Interviewer: The target is bacterial tRNA pseudouridine synthase B: MINRKTTQKLDQNAFARGEAILIDKDYRWSSFKVIHEFRKVAGLRKMGHAGTLDPLATGLLIVCTGKMTKQIDTFQNLPKVYTGTITLGKSTPTMDAESQPDAEFSLDGITAEKIRAVLPEFTGEIEQVPPMYSAVNYAGKKLYEIARKGKTVHREPRKVTVTRFEITEINLPEVKFEVECSKGTYIRVLAHDLGARLGCGGYLSELRRTAIGDYHVEDAFTIHELRKMERIELLVEN

The starting design is a 71-residue minibinder: QDLLFEFFGPSTDPDMLVFKSIYKTILKMYKSGEISKEEYKEYIRELARAMFKFYGFDEEEFKDFMKKYEQ

Predicted starting complex, target first:
Amino acid sequence: MINRKTTQKLDQNAFARGEAILIDKDYRWSSFKVIHEFRKVAGLRKMGHAGTLDPLATGLLIVCTGKMTKQIDTFQNLPKVYTGTITLGKSTPTMDAESQPDAEFSLDGITAEKIRAVLPEFTGEIEQVPPMYSAVNYAGKKLYEIARKGKTVHREPRKVTVTRFEITEINLPEVKFEVECSKGTYIRVLAHDLGARLGCGGYLSELRRTAIGDYHVEDAFTIHELRKMERIELLVEN
Amino acid sequence: QDLLFEFFGPSTDPDMLVFKSIYKTILKMYKSGEISKEEYKEYIRELARAMFKFYGFDEEEFKDFMKKYEQ
């Protein structure tokens, strides 16, 4: 595992054979943008990521290179820890800050005690309806019509596990939290559903993934740091 | 096999599944004769544009990709 504690130089030959690296994804970058930029650093095209982070999220992304791309599902299956901010009083179509609010509500009567009192309903084994895939919104009219022909936008409820959901700070309309959860948990949906349960709406306004299993974001490199690191160049092969 | 999806690489991204489904449908329409070769190329260009915009690539990155893809 390539990380801040184990690695002082980037060995392109090691990436070519297969490595896993901890990357701290920048705000507004897609996970695929991270891959694209890291390819320039690693000198290798064969790589992928294990567990998507939305563009508005920051934090831990595990990237696998070479033969390690076969292990992407192994990392994807690990539990996750997130920190973030839920903004109460408004809802958005995407359940996050990517879209503008479509409804606003009063925060009258919303207290720290009421917020904490509903958290047990979102802890343990729960069901989520996955959010509408954001890709549909970017498809445009022609591609949207094609998507309907394919009948592939199907959103069944699915079970996830939230092992810990803690409020770390309340400064209304903002509520800061930490959550530990299973793979496939949509934090945007937690934020939306919490606001709905309180009767005031809510959306995810900040998100950071701080851990994947025993891997921690404080050990991760940013792309900016990786660009500056000394490199051991790839040995030329056919 | 398709350079569009090779550009992004393997992942577990659920939105990528939507884009792959759209691609499969465009290909099926072309193979069945429902759309012409020119229409197929235009749909693929629109799909690639949507994907690049969605995943935060700029217009120059999209144009560079399409130049290679269409060759």

How does it sit?

Designer: Every structure and outcome here is computed by a prediction model, not measured. The binder's first loop lies along the target's Gly48, His49 and Thr52. Helices 2 and 3 meet the target's stretch from Tyr133 to Ala147, while several binder aromatics gather around its Phe32 and His36.

Interviewer: Binder Asp13 touches target Phe32 and hydrogen-bonds to Thr52; binder Val18 touches Tyr133 and Ala135. What is D13P/V18N likely to do to binding?

Designer: Likely diminish it. The mutant has no reliably predicted placement. Proline cannot make aspartate's side-chain hydrogen bond and may strain the loop, while asparagine makes a greasy contact polar, but this pair doesn't separate the effects.

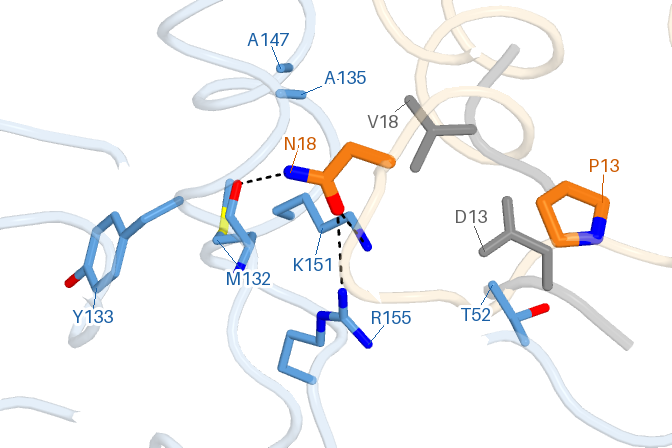
D13P/V18N near target Thr52, Tyr133 and Ala135, with old side chains gray, new ones orange and target residues blue. The close-ups each come from a single predicted structure, whose polar contacts are dashed; some don't hold up in repeat predictions, and the text doesn't count them.

Interviewer: Lys53, in binder helix 3, rests against target Tyr138. Is K53Y predicted to be better, worse or a tie?

Designer: A tie. Tyrosine finds no stable contact, while binder Glu42 gains a salt bridge to target Lys142. The lysine's contact seems dispensable.

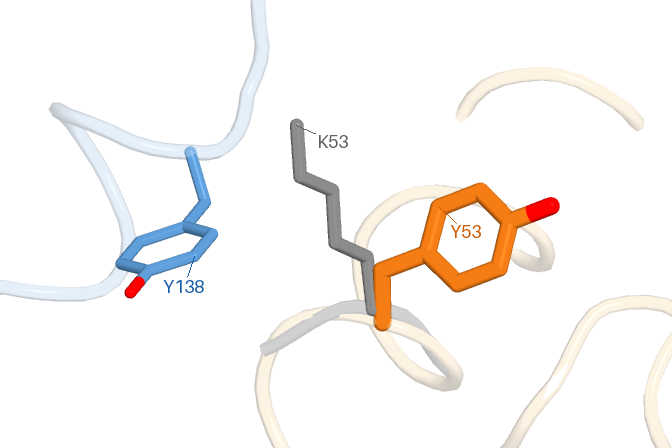
K53Y beside target Tyr138.

Interviewer: Binder Thr12 hydrogen-bonds to target Gln76, and Ser21 touches target Thr152. True or false: T12S/S21E would favor binding.

Designer: False; predicted binding is unaffected. Serine keeps the hydrogen bond and glutamate still meets Thr152, which may explain it. Binder Met29 also reaches target Ile146.

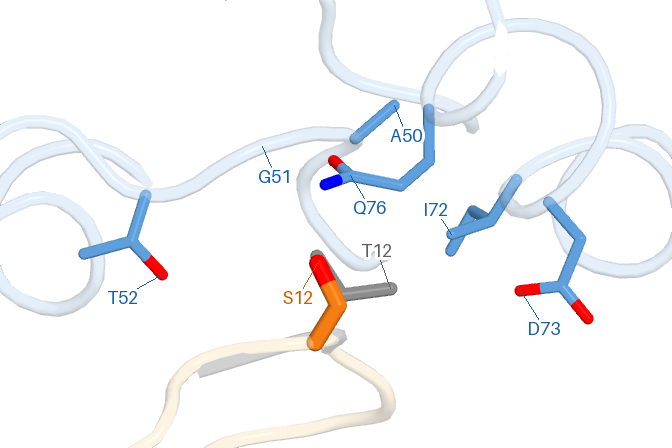
T12S near target Thr52 and Gln76.

Interviewer: With T12S alone, at that same Gln76 contact, should we expect improvement?

Designer: No, expect no meaningful change. Serine still touches and bonds to Gln76, so threonine's methyl looks unnecessary. Binder Phe57 slips off target Phe32 without evident cost.

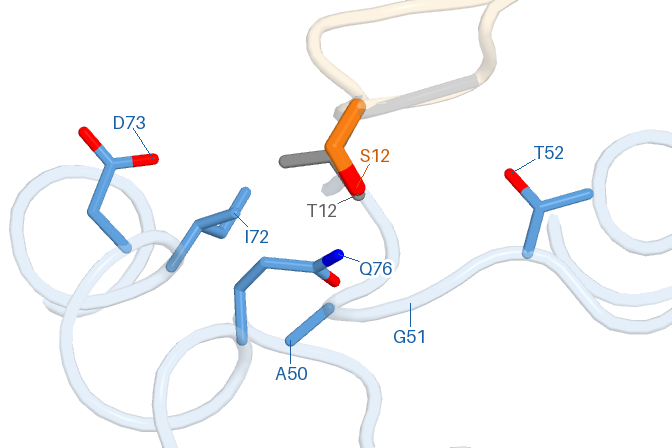
T12S with target Thr52, Ile72 and Gln76.

Interviewer: In the binder, Glu6 grazes target Arg39, Ser11 touches Phe32 and His49, Pro14 meets Tyr133, and Phe19 meets Ala135. What should E6L/S11E/P14S/F19Y do to binding?

Designer: Likely diminish it. Leu6 skims Arg39 and Arg45, Ser14 keeps Tyr133, and Tyr19 adds a hydrogen bond to Ala135's backbone. Glu11 loses serine's contacts, perhaps being too long for that spot, though no single replacement can be blamed.

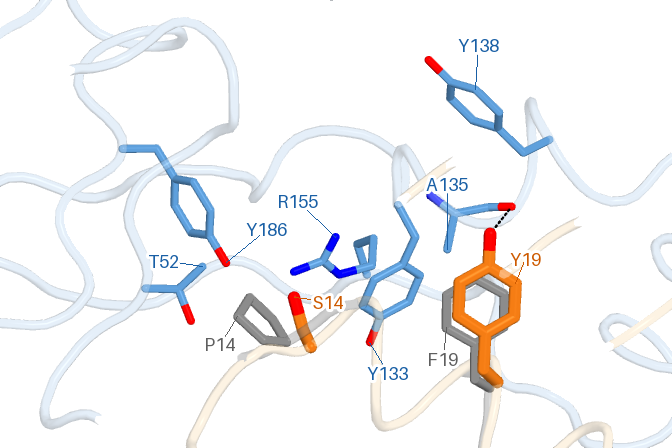
P14S and F19Y near target Tyr133, Ala135 and Tyr138.

Interviewer: Binder Val18 sits against target Tyr133 and Ala135, and Phe54 covers Ser134, Ala135 and Tyr138. How would you tag V18N/F54G?

Designer: A predicted tie. Asn18 keeps only Tyr133, and Gly54 hardly reaches Tyr138. Binder Pro14 loses Tyr133 and Asp15 its bond to Ser134, while Glu6 gains a backbone bond to Arg39. The contacts don't explain this tolerance, but it casts suspicion on D13P for the earlier decline.

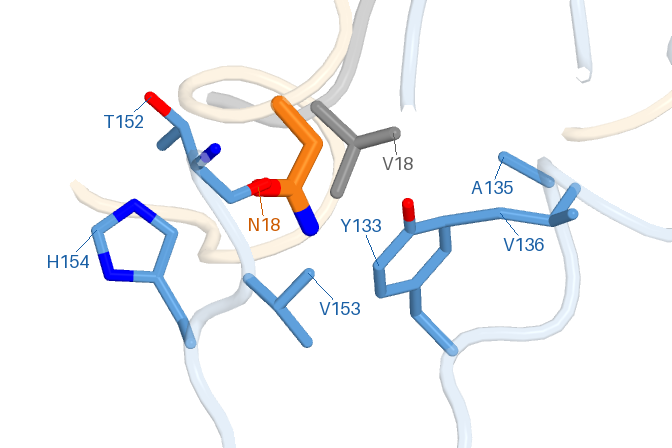
V18N near target Tyr133, Ala135 and Thr152.

Interviewer: Binder Pro14 touches target Tyr133, and Tyr43 lies against Lys142 and Ile146. True or false: P14M/Y43Q would favor binding.

Designer: True, by prediction, and this becomes the incumbent. Yet Met14 only brushes target Tyr186, and Gln43 only brushes Leu143 and Ile146. Those contacts don't explain the gain, and neither replacement is isolated.

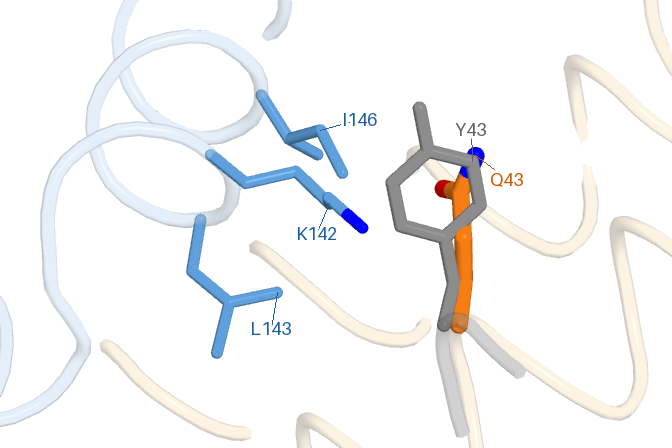
Y43Q beside target Lys142, Leu143 and Ile146.

Interviewer: Ile22, in binder helix 2, nestles against target Ile146 and Ala147. Should we expect I22V to improve things?

Designer: No, expect little change. Valine keeps both contacts, so a slightly smaller branched hydrophobe apparently suffices. The incumbent keeps isoleucine.

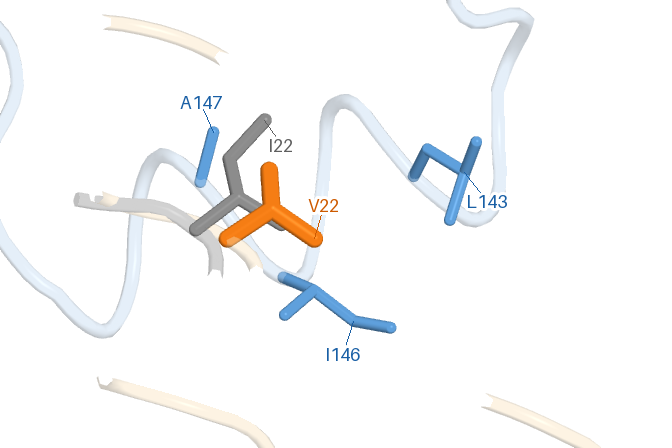
I22V against target Leu143, Ile146 and Ala147.

Interviewer: Binder Pro10 touches target Met47, Gly48, Thr69 and Ile72, with a backbone bond to His49. What is P10I likely to do?

Designer: Likely enhance binding, and it joins the incumbent. Isoleucine still contacts Thr69 and Ile72 and now pairs its backbone with both Met47 and His49. Unlike proline it has an amide hydrogen, which probably helps the loop pair with the target's strand. Binder Gln43 also settles against Lys142, and Glu6 bonds to Arg39.

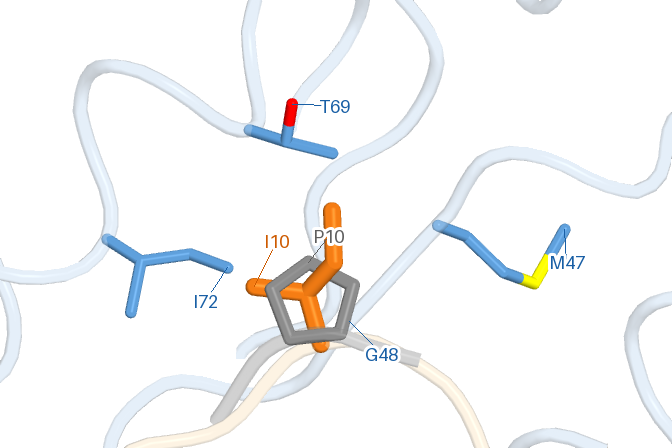
P10I among target Met47, Gly48, Thr69 and Ile72.

Interviewer: Lys28, in binder helix 2, has no lasting target contact. Is K28E better, worse or a tie?

Designer: A predicted tie. Glutamate makes no steady contact either, so the charge probably matters little here. Binder Ile22 loses its touch on target Ile146.

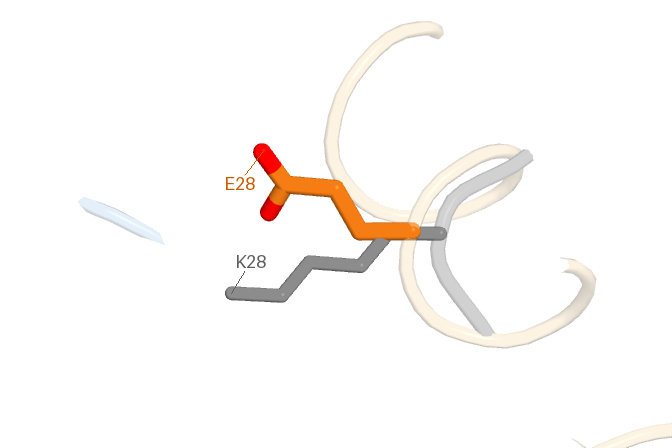
K28E, with no target residue near enough to draw.

Interviewer: Binder Phe19 rests on target Ala135. True or false: F19W would favor binding.

Designer: False; modelled binding stays about level. The larger ring also reaches Ala139, but that extra contact seems insufficient alone.

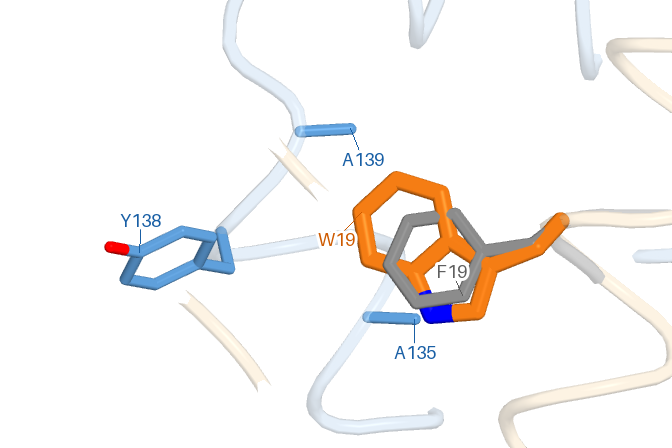
F19W near target Ala135, Tyr138 and Ala139.

Interviewer: Binder Thr12 bonds to target Gln76, and Ala50 grazes Tyr138 and Leu143. Should we expect improvement from T12D/A50K?

Designer: No, expect much the same. Asp12 trades its Gln76 bond for bonds to Thr52, while touching Gly51 and Gln76. Lys50 stretches along Tyr138, Ala139 and Leu143 and bonds to Ala139's backbone. Burying charged groups may offset the added contacts.

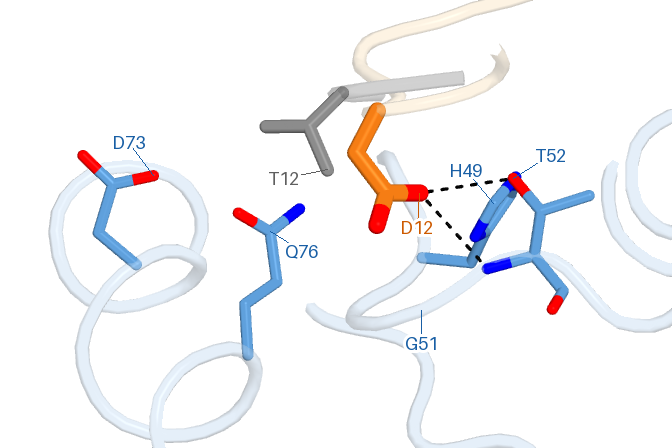
T12D near target Gly51, Thr52 and Gln76.

Interviewer: Binder Ser21 now only skims target Gly150 and Thr152. What would S21E do?

Designer: Likely nothing. Glutamate holds no contact, which fits a peripheral position and the earlier tie involving it.

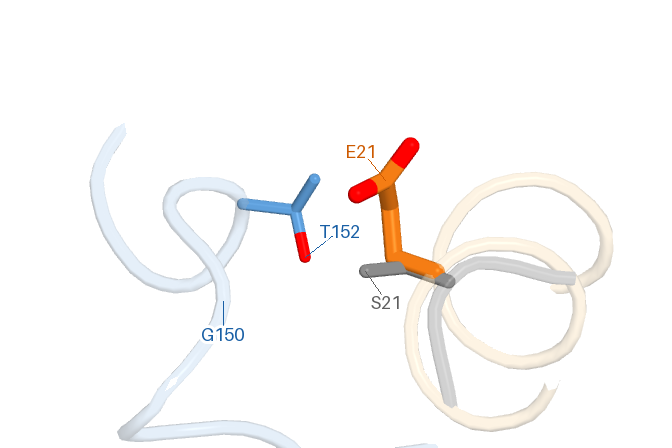
S21E near target Gly150 and Thr152.

Interviewer: Binder Asp15 bonds to the backbone of target Ser134 and Ala135, and Phe54 covers those and Tyr138. Tyr55 meets Ser30 and Phe32; Phe57 meets Phe32, Lys33 and His36. Your tag for D15N/F54L/Y55W/F57I?

Designer: Worse, in the prediction. Asn15 keeps the backbone bonds, and Leu54 and Trp55 keep their partners. Ile57 retains only His36, and binder Glu61 loses its salt bridge to Lys33. That thinner coverage may be responsible, as may losing Asp15's charge; the mutant can't distinguish them.

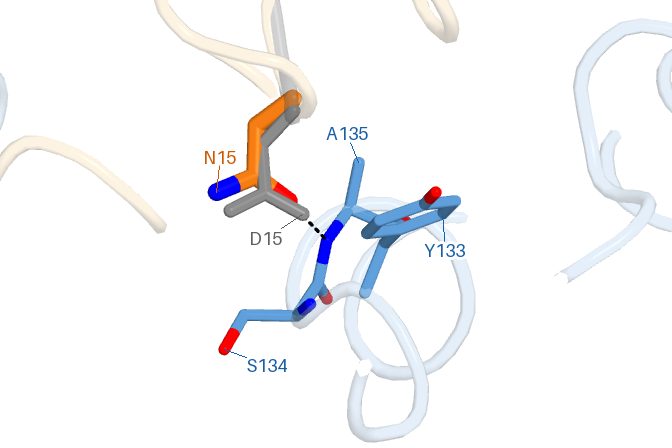
D15N beside target Tyr133, Ser134 and Ala135.

Interviewer: Phe7, in binder helix 1, leans on target His36 and bonds through its backbone to Arg39. True or false: F7Y would favor binding.

Designer: False; no real change is predicted. Tyrosine keeps both and adds a hydrogen bond to His36, perhaps merely replacing one with water.

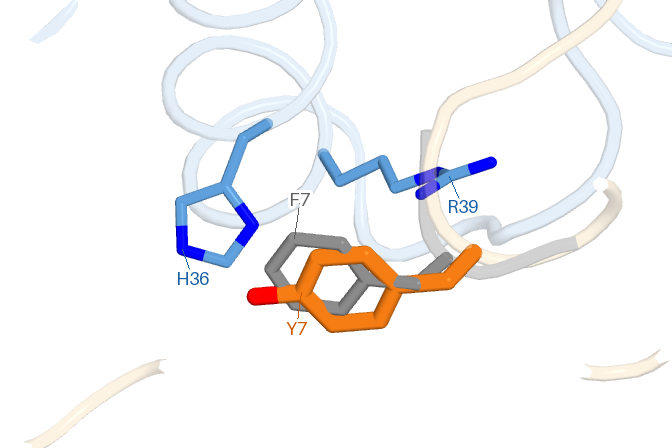
F7Y beside target His36 and Arg39.

Interviewer: Binder Met14 now touches target Tyr133, Phe19 touches Ala135, Ala50 grazes Tyr138 and Leu143, and Phe54 covers Ser134, Ala135 and Tyr138. Should we expect M14P/F19W/A50K/F54H to improve the binder?

Designer: Yes, improvement is expected, and all four are kept. The restored Pro14 meets Tyr133. Trp19 and Lys50 both reach Tyr138 and Ala139, with Trp19 also on Ala135 and Lys50 on Leu143. His54 hydrogen-bonds to Ser134 while touching Ala135 and Tyr138. F19W and A50K each appeared in ties, so they may need this company, but none earns individual credit.

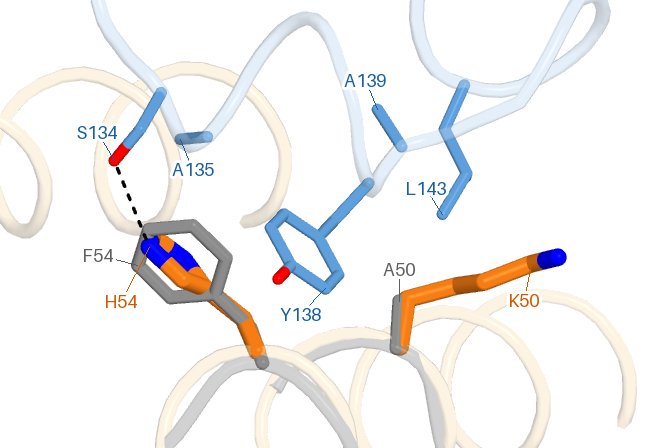
F54H and A50K near target Ser134, Ala135, Tyr138, Ala139 and Leu143.

Interviewer: Which design comes out best?

Designer: That last mutant, carrying P10I/F19W/Y43Q/A50K/F54H relative to the start: QDLLFEFFGISTDPDMLVWKSIYKTILKMYKSGEISKEEYKEQIRELARKMFKHYGFDEEEFKDFMKKYEQ

It is predicted to bind far better than the starting design, with a confidently modelled interface.

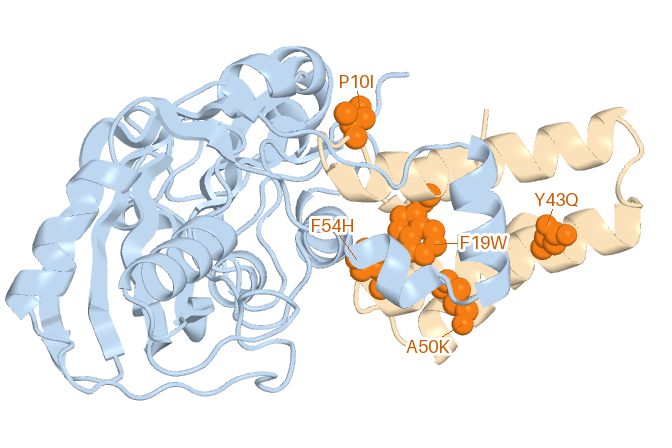
The whole final complex, with the target pale blue, the binder pale orange and side chains differing from the start as orange spheres.

Interviewer: So what does this target want?

Designer: The predictions favor a hydrophobic residue at binder position 10 whose backbone can pair with target Met47 and His49; P10I is the only gain isolated to one replacement. They favor Trp19, Lys50 and His54 together around target Ser134 to Leu143, with a branched hydrophobe at 22. Gln43 accompanies a gain, though its role is unclear.

They also favor keeping small Ser11, Asp13 against target Thr52, Asp15 against the Ser134 and Ala135 backbone, and aromatic Tyr55 and Phe57 around Phe32. Binder positions 12, 21, 28 and 53 tolerate the changes tried. Be wary of proline at 13, glutamate at 11 and isoleucine at 57, although each appears only alongside other replacements in a predicted decline.